Side-chain chemistry of a minibinder against a HEPN domain protein

A protein surface that mixes carboxylates with aliphatic side chains sets a binder a difficult problem: covering the nonpolar groups is favorable, but stripping water from the charges beside them is costly. The site considered here, on a MAE-28990/MAE-18760-like HEPN domain-containing protein from Actinomycetes, is such a surface, formed almost entirely by helices. The binder is a 65-residue minibinder. All structures and binding effects described below are computed, and none has been tested by experiment.

Target sequence: MVTLLEQLVDDLDSDLANRRRELIDIRLMVSASTGARLDLLARACHVMAYAHWEGFVKRALKGYLEYLLTRGLNVGDLQLGLQGLALRDSIRAAVEPDRTVDRISDLLQLLDARAAEPFKITPQEVVKTGNMTAATLKALLGCAGLAYLPAYETRENYIDTVLCGRRHRIAHGDWQPITAADARAVASDVLDLCTEINLQIQEAALYKSFMRIKSP

Starting binder sequence: NKLTKKQQIEIARSLFEPYEKEVDEAEEALKKAGYTEKNLKKKMLRPNWAKRGWRIKLHLAEQSL

Predicted complex (target, then binder):
């Protein structure tokens, strides 16, 4: 019998392994090519690497949130980002342009009153985002109650300019050359980032980092 | 002689503990030498992944006992 935690771990590891195999294959095609064929395959490798970056981040976070929905969690016991997801319509209604003390007190009373409610969200709506920029990643991790790790923070310019920016230029017909080395590097860098997110999520589920109040 | 599941897990734990200690000590030595946590993540990312992956798998295996 496989536990729900084991299922999350196996599902994420299997999904990443499939993406890794695909990126390894296209890297080999790049390495075995020259001339115009190399130019084409290098661009394809870059675009495919970006697709796996966006795809894995969204799938992994969706799977994590779906796992949390199975745990019988109360809103008030969770990291504040997760509480915000569960209560976001009520928070949005309470946060109007008027920022009086009464509205802040009303919001705090709302959070307190709803603390015992079951955690309930729609994970697909949470991960429905555009390009996976550093800002998007940071926002999604925060909403999921996950730390924005140094591995991401130190790579924000790389994520925005190389992963997102160069892919955007390729998609719009920019035929400026991408070297074989650059194409292979971007595939490797995406796999590194996805490996970190995979482990971060599995550790959060294993150690219950989604809880802000731990049982004795 | 065929090892029981419990005995296999105990052996895996005994192999993992020295490895984990070695990685942790190396990270502390780098910090004392002036490397920031950000620099450590860039330089040692892959060793930390192996340690973390093993810890997750070992914990799941122990839960099955």
């Amino acid at each position: 019998m496989v536990t729900l935690l084991e299922q999350l771990v196996d599902d994420l590891d299997s999904d990443l392994a499939n993406r890794r195999r695909e990126l390894i294959d296209i890297r080999l095609m790049v390495s075995a090519s020259t001339g115009a064929r190399l130019d084409l395959l290098a661009r394809a490798c870059h675009v495919m690497a970006y697709a796996h970056w966006e795809g894995f981040v969204k799938r992994a976070l969706k799977g994590y949130l779906e796992y949390l929905l199975t745990r019988g969690l109360n809103v008030g016991d969770l990291q504040l980002g997760l509480q915000g997801l569960a209560l976001r319509d009520s928070i949005r209604a309470a946060v109007e342009p008027d920022r009086t003390v009464d509205r802040i007190s009303d919001l705090l009373q709302l959070l307190d009153a709803r603390a015992a409610e079951p955690f309930k969200i729609t994970p697909q709506e949470v991960v429905k985002t555009g390009n996976m920029t550093a800002a998007t990643l940071k926002a999604l991790l925060g909403c999921a109650g996950l730390a924005y790790l140094p591995a991401y923070e130190t790579r924000e310019n790389y994520i925005d300019t190389v992963l997102c920016g160069r892919r955007h230029r390729i998609a719009h017909g920019d035929w400026q050359p991408i070297t074989a080395a650059d194409a292979r590097a971007v595939a490797s860098d995406v796999l590194d980032l996805c490996t970190e997110i995979n482990l971060q999520i599995q550790e959060a589920a294993l150690y219950k980092s989604f809880m802000r109040i731990k049982s004795p | 002689n065929k090892l029981t599941k419990k005995q296999q897990i105990e052996i895996a734990r005994s192999l993992f503990e020295p490895y984990e200690k070695e990685v942790d000590e190396a990270e502390e030595a780098l910090k004392k030498a002036g490397y920031t946590e950000k620099n450590l993540k860039k330089k040692m990312l892959r060793p930390n992944w192996a340690k973390r992956g093993w810890r997750i798998k070992l914990h799941l295996a122990e839960q099955s006992l």

The starting binder meets the target through its second helix. Binder K38 rests on target T154, and binder R46 forms a salt bridge with target D192. Binder W49 covers target D192, T195 and L199 and hydrogen-bonds to E196, while binder R52 pairs with target E196 and E203 and lies along L199 and E203. Farther on, binder I56 touches target E203 and L206, binder K57 pairs with target D13, binder H59 meets target L206, and binder L60 sits against target L5, E6 and V9. Each mutant is compared with the parent sequence, meaning the best design up to that point.

Should the binder carry W49N+I56Q, its affinity for the target is predicted to fall. In the parent sequence, W49 and I56 cover target L199 and L206, respectively, along with neighboring residues. With amides at both positions, the mutant cannot be placed reliably on the target. Loss of nonpolar contact is a possible cause, but the effects of the two edits cannot be separated. Neither is kept.

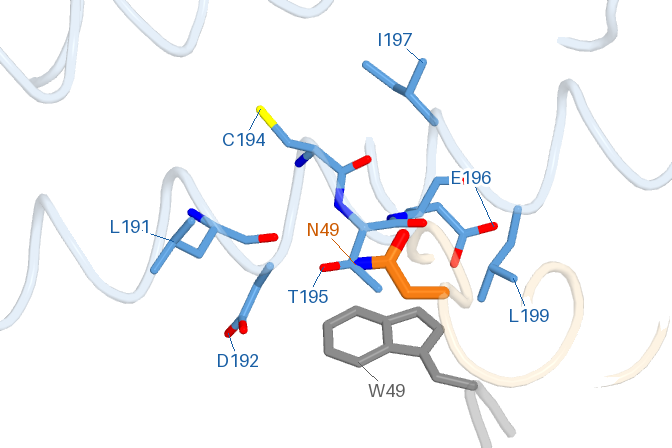
W49N, laid onto the parent's pose near target D192, T195, E196 and L199, with the old side chain in gray, the new one in orange and target residues in blue. Only one of the repeated predictions is pictured each time, with dashes for its possible hydrogen bonds; the discussion ignores those that don't recur across predictions.

In this binder, R52Y reduces predicted binding. Arginine offers a positive charge to target E196 and E203, whereas tyrosine is neutral and has a rigid ring. The mutant's position on the target is uncertain, so the loss of those salt bridges is an inference from chemistry. The starting design remains the parent sequence.

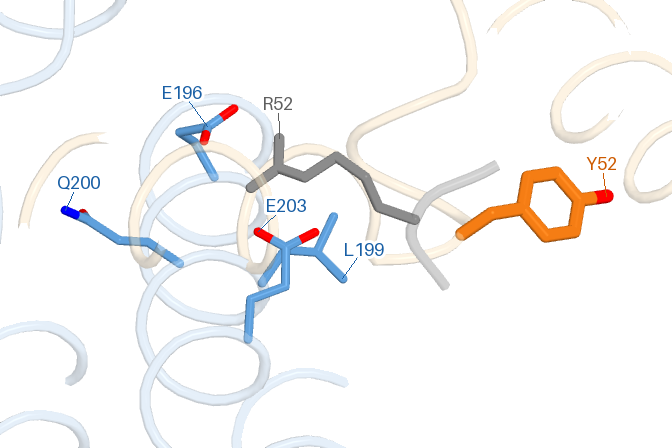
R52Y, laid onto the parent's pose beside target E196, L199, Q200 and E203.

The modelled consequence of K41E is greatly strengthened binding. Binder K41 only grazes target P150, but the glutamate settles against that proline and forms a salt bridge with target R155. Although the site is acidic overall, this part carries a positive charge, and the reversal probably turns a repulsion into an attraction. K41E joins the parent sequence.

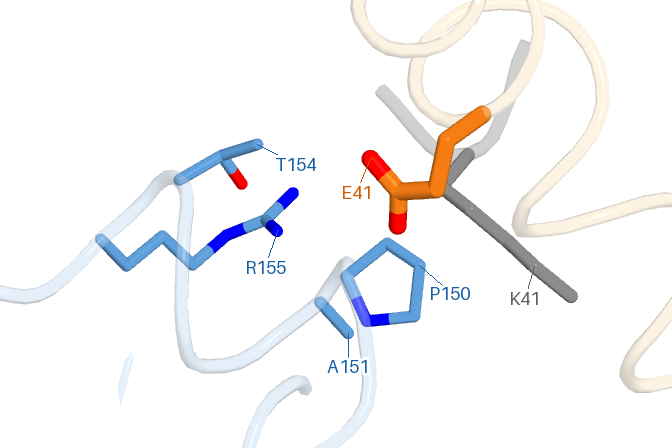
K41E with target P150, A151, T154 and R155.

Should the binder carry K38H+R52M, its affinity is expected to fall steeply. The edits replace the lysine lying on target T154 and the arginine paired with target E196 and E203, and no dependable arrangement of the complex emerges. Methionine is long and flexible but uncharged, which may explain the loss, although K38H could contribute too. Both edits are dropped.

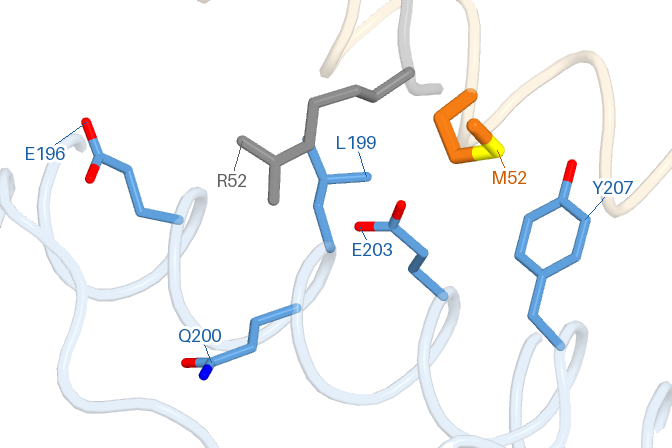
R52M with target E196, L199, Q200, E203 and Y207.

In this binder, I56R sharply reduces computed binding and is not retained. In the parent sequence, I56 leans on target E203, so a positive charge might seem suitable, yet the mutant has no well-defined binding mode. Target L199 and L206 also lie nearby, and a long, charged side chain plausibly fits this setting less well than a compact aliphatic one.

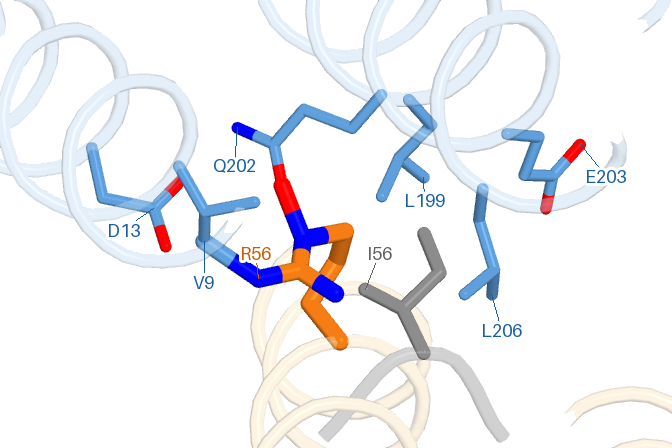
I56R among target V9, D13, L199, Q202, E203 and L206.

The predicted consequence of R55K+H59V is strengthened binding. Binder position 55 only brushes target Y207, whether it holds arginine or lysine. Binder H59 contacts target L206 and Y207 and hydrogen-bonds to the latter, while valine keeps only the contact with L206. Nearby, binder I56 gains contact with target Q202. The helix may seat a little better, but the contacts do not clearly explain the gain, and neither edit can be credited alone. Both enter the parent sequence.

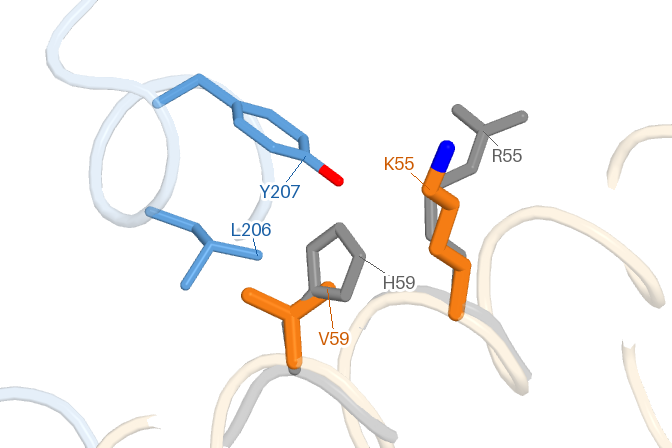
R55K+H59V beside target L206 and Y207.

Should the binder carry I56F, its modelled affinity drops steeply. Binder I56 now nestles among target Q202, E203 and L206, and with phenylalanine in its place the docking becomes uncertain. Since both residues are hydrophobic, the likely difficulty is the size and flat shape of the ring. Isoleucine stays.

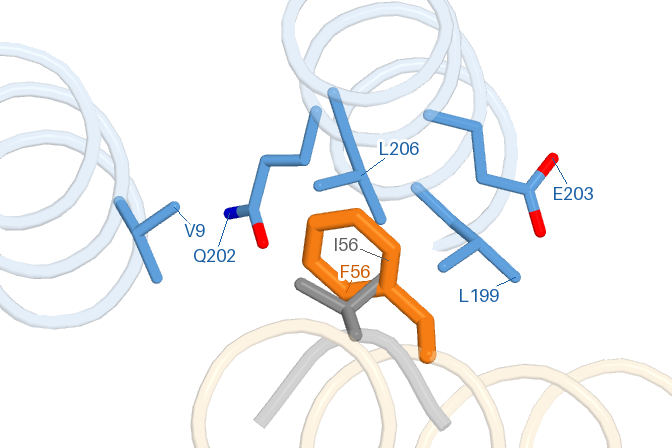
I56F among target V9, L199, Q202, E203 and L206.

In this binder, R52T+I56R is predicted to reduce binding severely. Threonine lacks the reach and charge with which binder R52 engages target E196 and E203, and arginine replaces the isoleucine lying against target Q202, E203 and L206. The resulting model is too uncertain for new contacts to be read. I56R was already unfavorable alone, so this mutant says little about R52T itself. The parent sequence is unchanged.

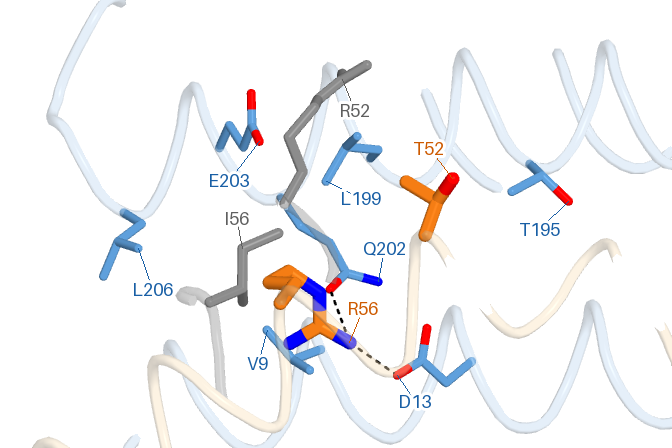
R52T+I56R with target V9, D13, T195, L199, Q202, E203 and L206.

The computed consequence of K38Q+R52K is weakened binding. Binder Q38 still rests on target T154. Binder K52 keeps the salt bridge to target E196 and still touches E203, but loses the ionic pairing with E203 and the contact with L199. This suggests that arginine's broad guanidinium group spans the glutamates in a way that lysine's amine cannot, though a cost from K38Q is not excluded. Neither edit is carried forward.

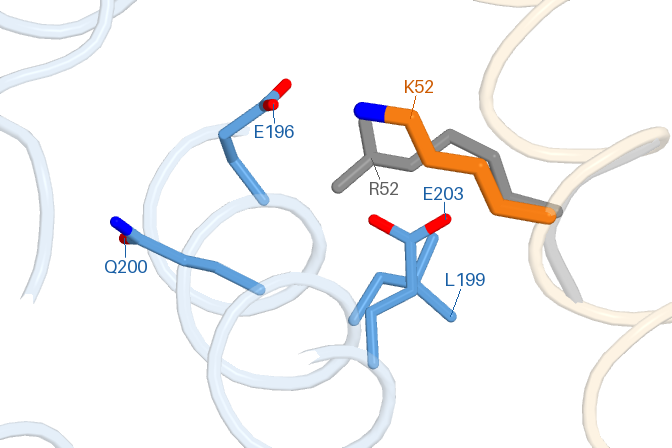
R52K facing target E196, L199, Q200 and E203.

Should the binder carry R52F, a large fall in affinity is predicted. Phenylalanine could in principle cover target L199, as the arginine does, but it has no charge to offer target E196 and E203. The mutant yields no trustworthy placement. Because this edit is made alone, it supports the inference that R52 itself matters, and the arginine is retained.

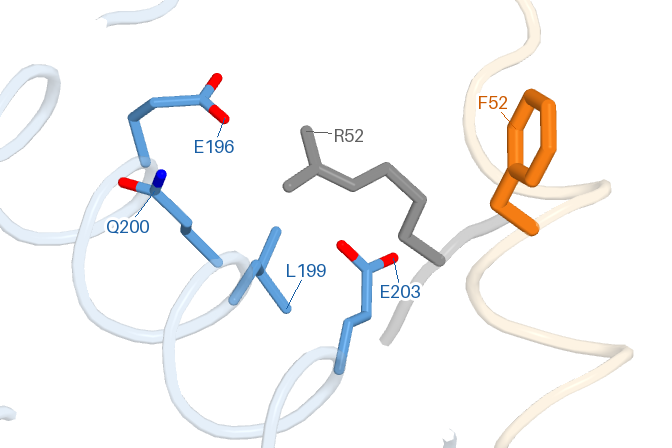
R52F, laid onto the parent's pose near target E196, L199, Q200 and E203.

In this binder, V59M does not appreciably alter predicted binding. Methionine keeps valine's contact with target L206 and also reaches Y207. The added contact brings no evident benefit, which suggests that covering L206 is sufficient here. The parent sequence keeps V59.

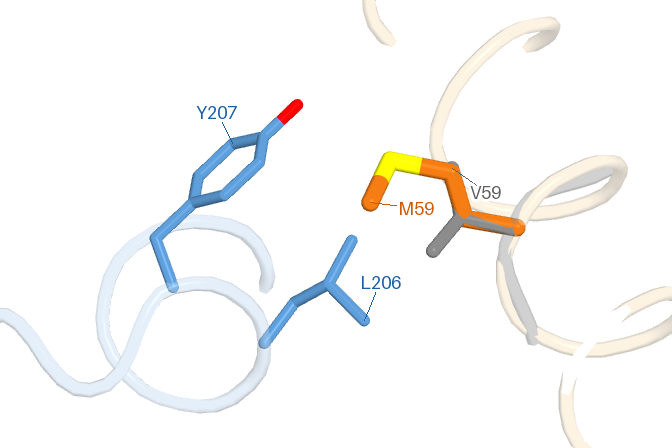
V59M beside target L206 and Y207.

The expected consequence of R52Y, now made in a parent sequence carrying K41E+R55K+H59V, is greatly weakened binding. Once again a neutral ring replaces the partner of target E196 and E203, and once again the complex is poorly defined. The gains elsewhere on the helix apparently do not make the arginine dispensable, and the edit is discarded.

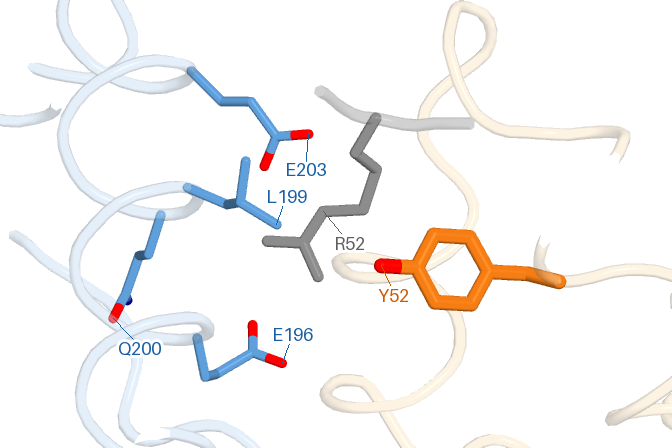
R52Y, laid onto the current parent's pose next to target E196, L199, Q200 and E203.

Should the binder carry W49Q, its predicted affinity rises greatly. Like tryptophan, glutamine contacts target T195 and L199 and hydrogen-bonds to E196, but it also forms a hydrogen bond to the backbone of target D192. Elsewhere, binder K42 comes to rest on target T154, binder L45 meets target D192, and binder R46 hydrogen-bonds to target S188, while binder K57 loses a salt bridge with target D10. Removing the bulky indole may let this stretch of helix approach more closely. The earlier W49N mutant does not contradict this reading, since asparagine has a shorter reach and was accompanied by I56Q. W49Q joins the parent sequence.

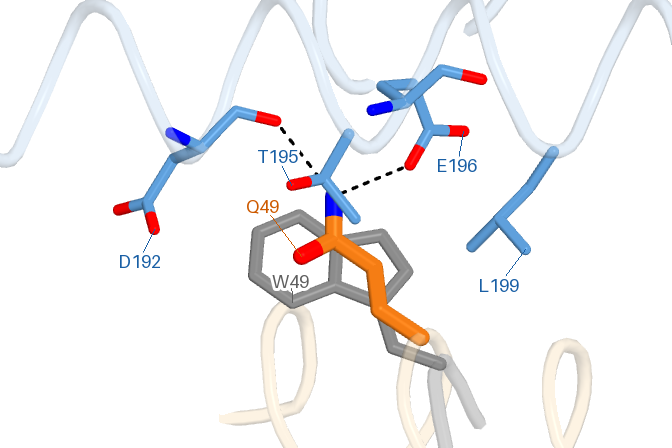
W49Q with target D192, T195, E196 and L199.

In this binder, K38H+I56W strongly reduces modelled binding. Binder H38 retains the contact with target T154. Binder W56 keeps isoleucine's contacts with target Q202, E203 and L206, exchanges L199 for V9, and hydrogen-bonds to the backbone of Q202. However, binder K42 loses target T154 and binder L60 loses target V9. The indole may make its contacts at its neighbors' expense, although the histidine could share responsibility. Both edits are set aside.

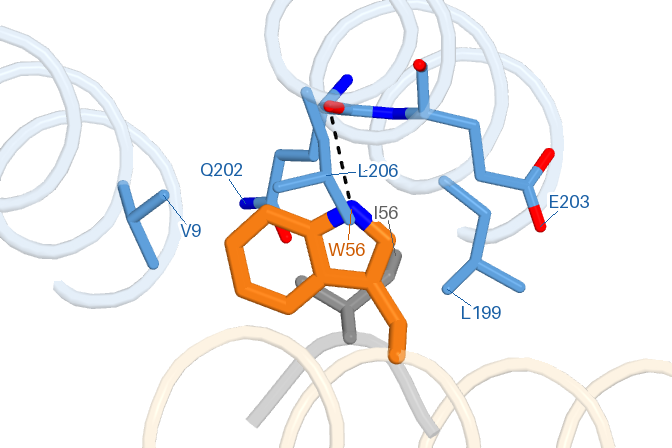
I56W among target V9, L199, Q202, E203 and L206.

The predicted consequence of I56V is essentially preserved binding. Isoleucine touches target L199, Q202, E203 and L206, whereas valine reaches only L206. That the lost contacts cost so little suggests that a compact, branched, nonpolar side chain matters more here than the extent of contact. The parent sequence retains I56.

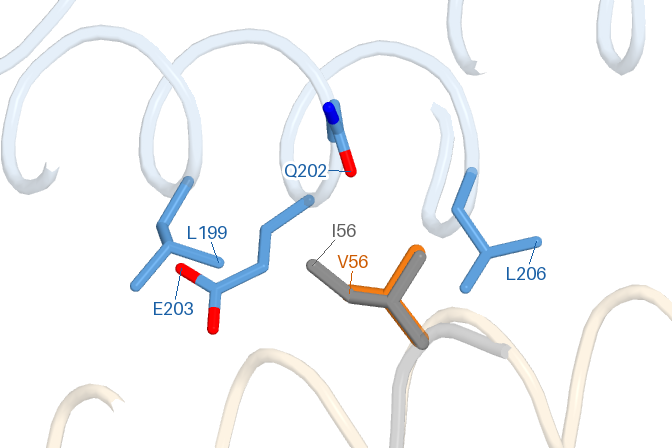
I56V with target L199, Q202, E203 and L206.

The best design of the series carries K41E+W49Q+R55K+H59V. It is predicted to bind far better than the starting design, and its interface is modelled with confidence.

Final binder sequence: NKLTKKQQIEIARSLFEPYEKEVDEAEEALKKAGYTEKNLEKKMLRPNQAKRGWKIKLVLAEQSL

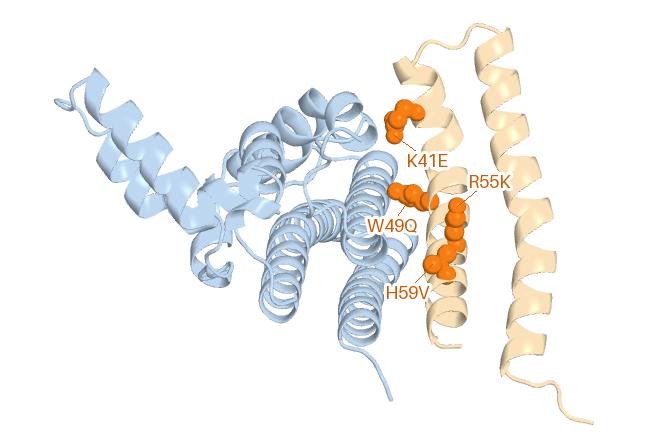
The whole final complex, with the target in pale blue, the binder in pale orange and the side chains that differ from the start as orange spheres.

For this target, the predictions favor a helix that matches charge locally. Binder E41 pairs with target R155, while binder R46, R52 and K57 meet the acidic residues. Position 52 is best served by arginine, which engages both target E196 and E203. Aromatic replacements there are unfavorable alone, and methionine, threonine and lysine appear only in double mutants with weaker predicted binding. At binder position 49, glutamine is preferred to tryptophan, combining hydrogen bonds with modest bulk.

Around target L206, the predictions favor aliphatic side chains: isoleucine or valine at binder position 56, and valine or methionine at 59. Binder L60 extends this patch to target L5 and V9, although it is never varied, and the roles of binder positions 38 and 55 are not isolated. The changes the models most clearly disfavor are replacing the arginine at 52 and placing an aromatic ring or an arginine at 56.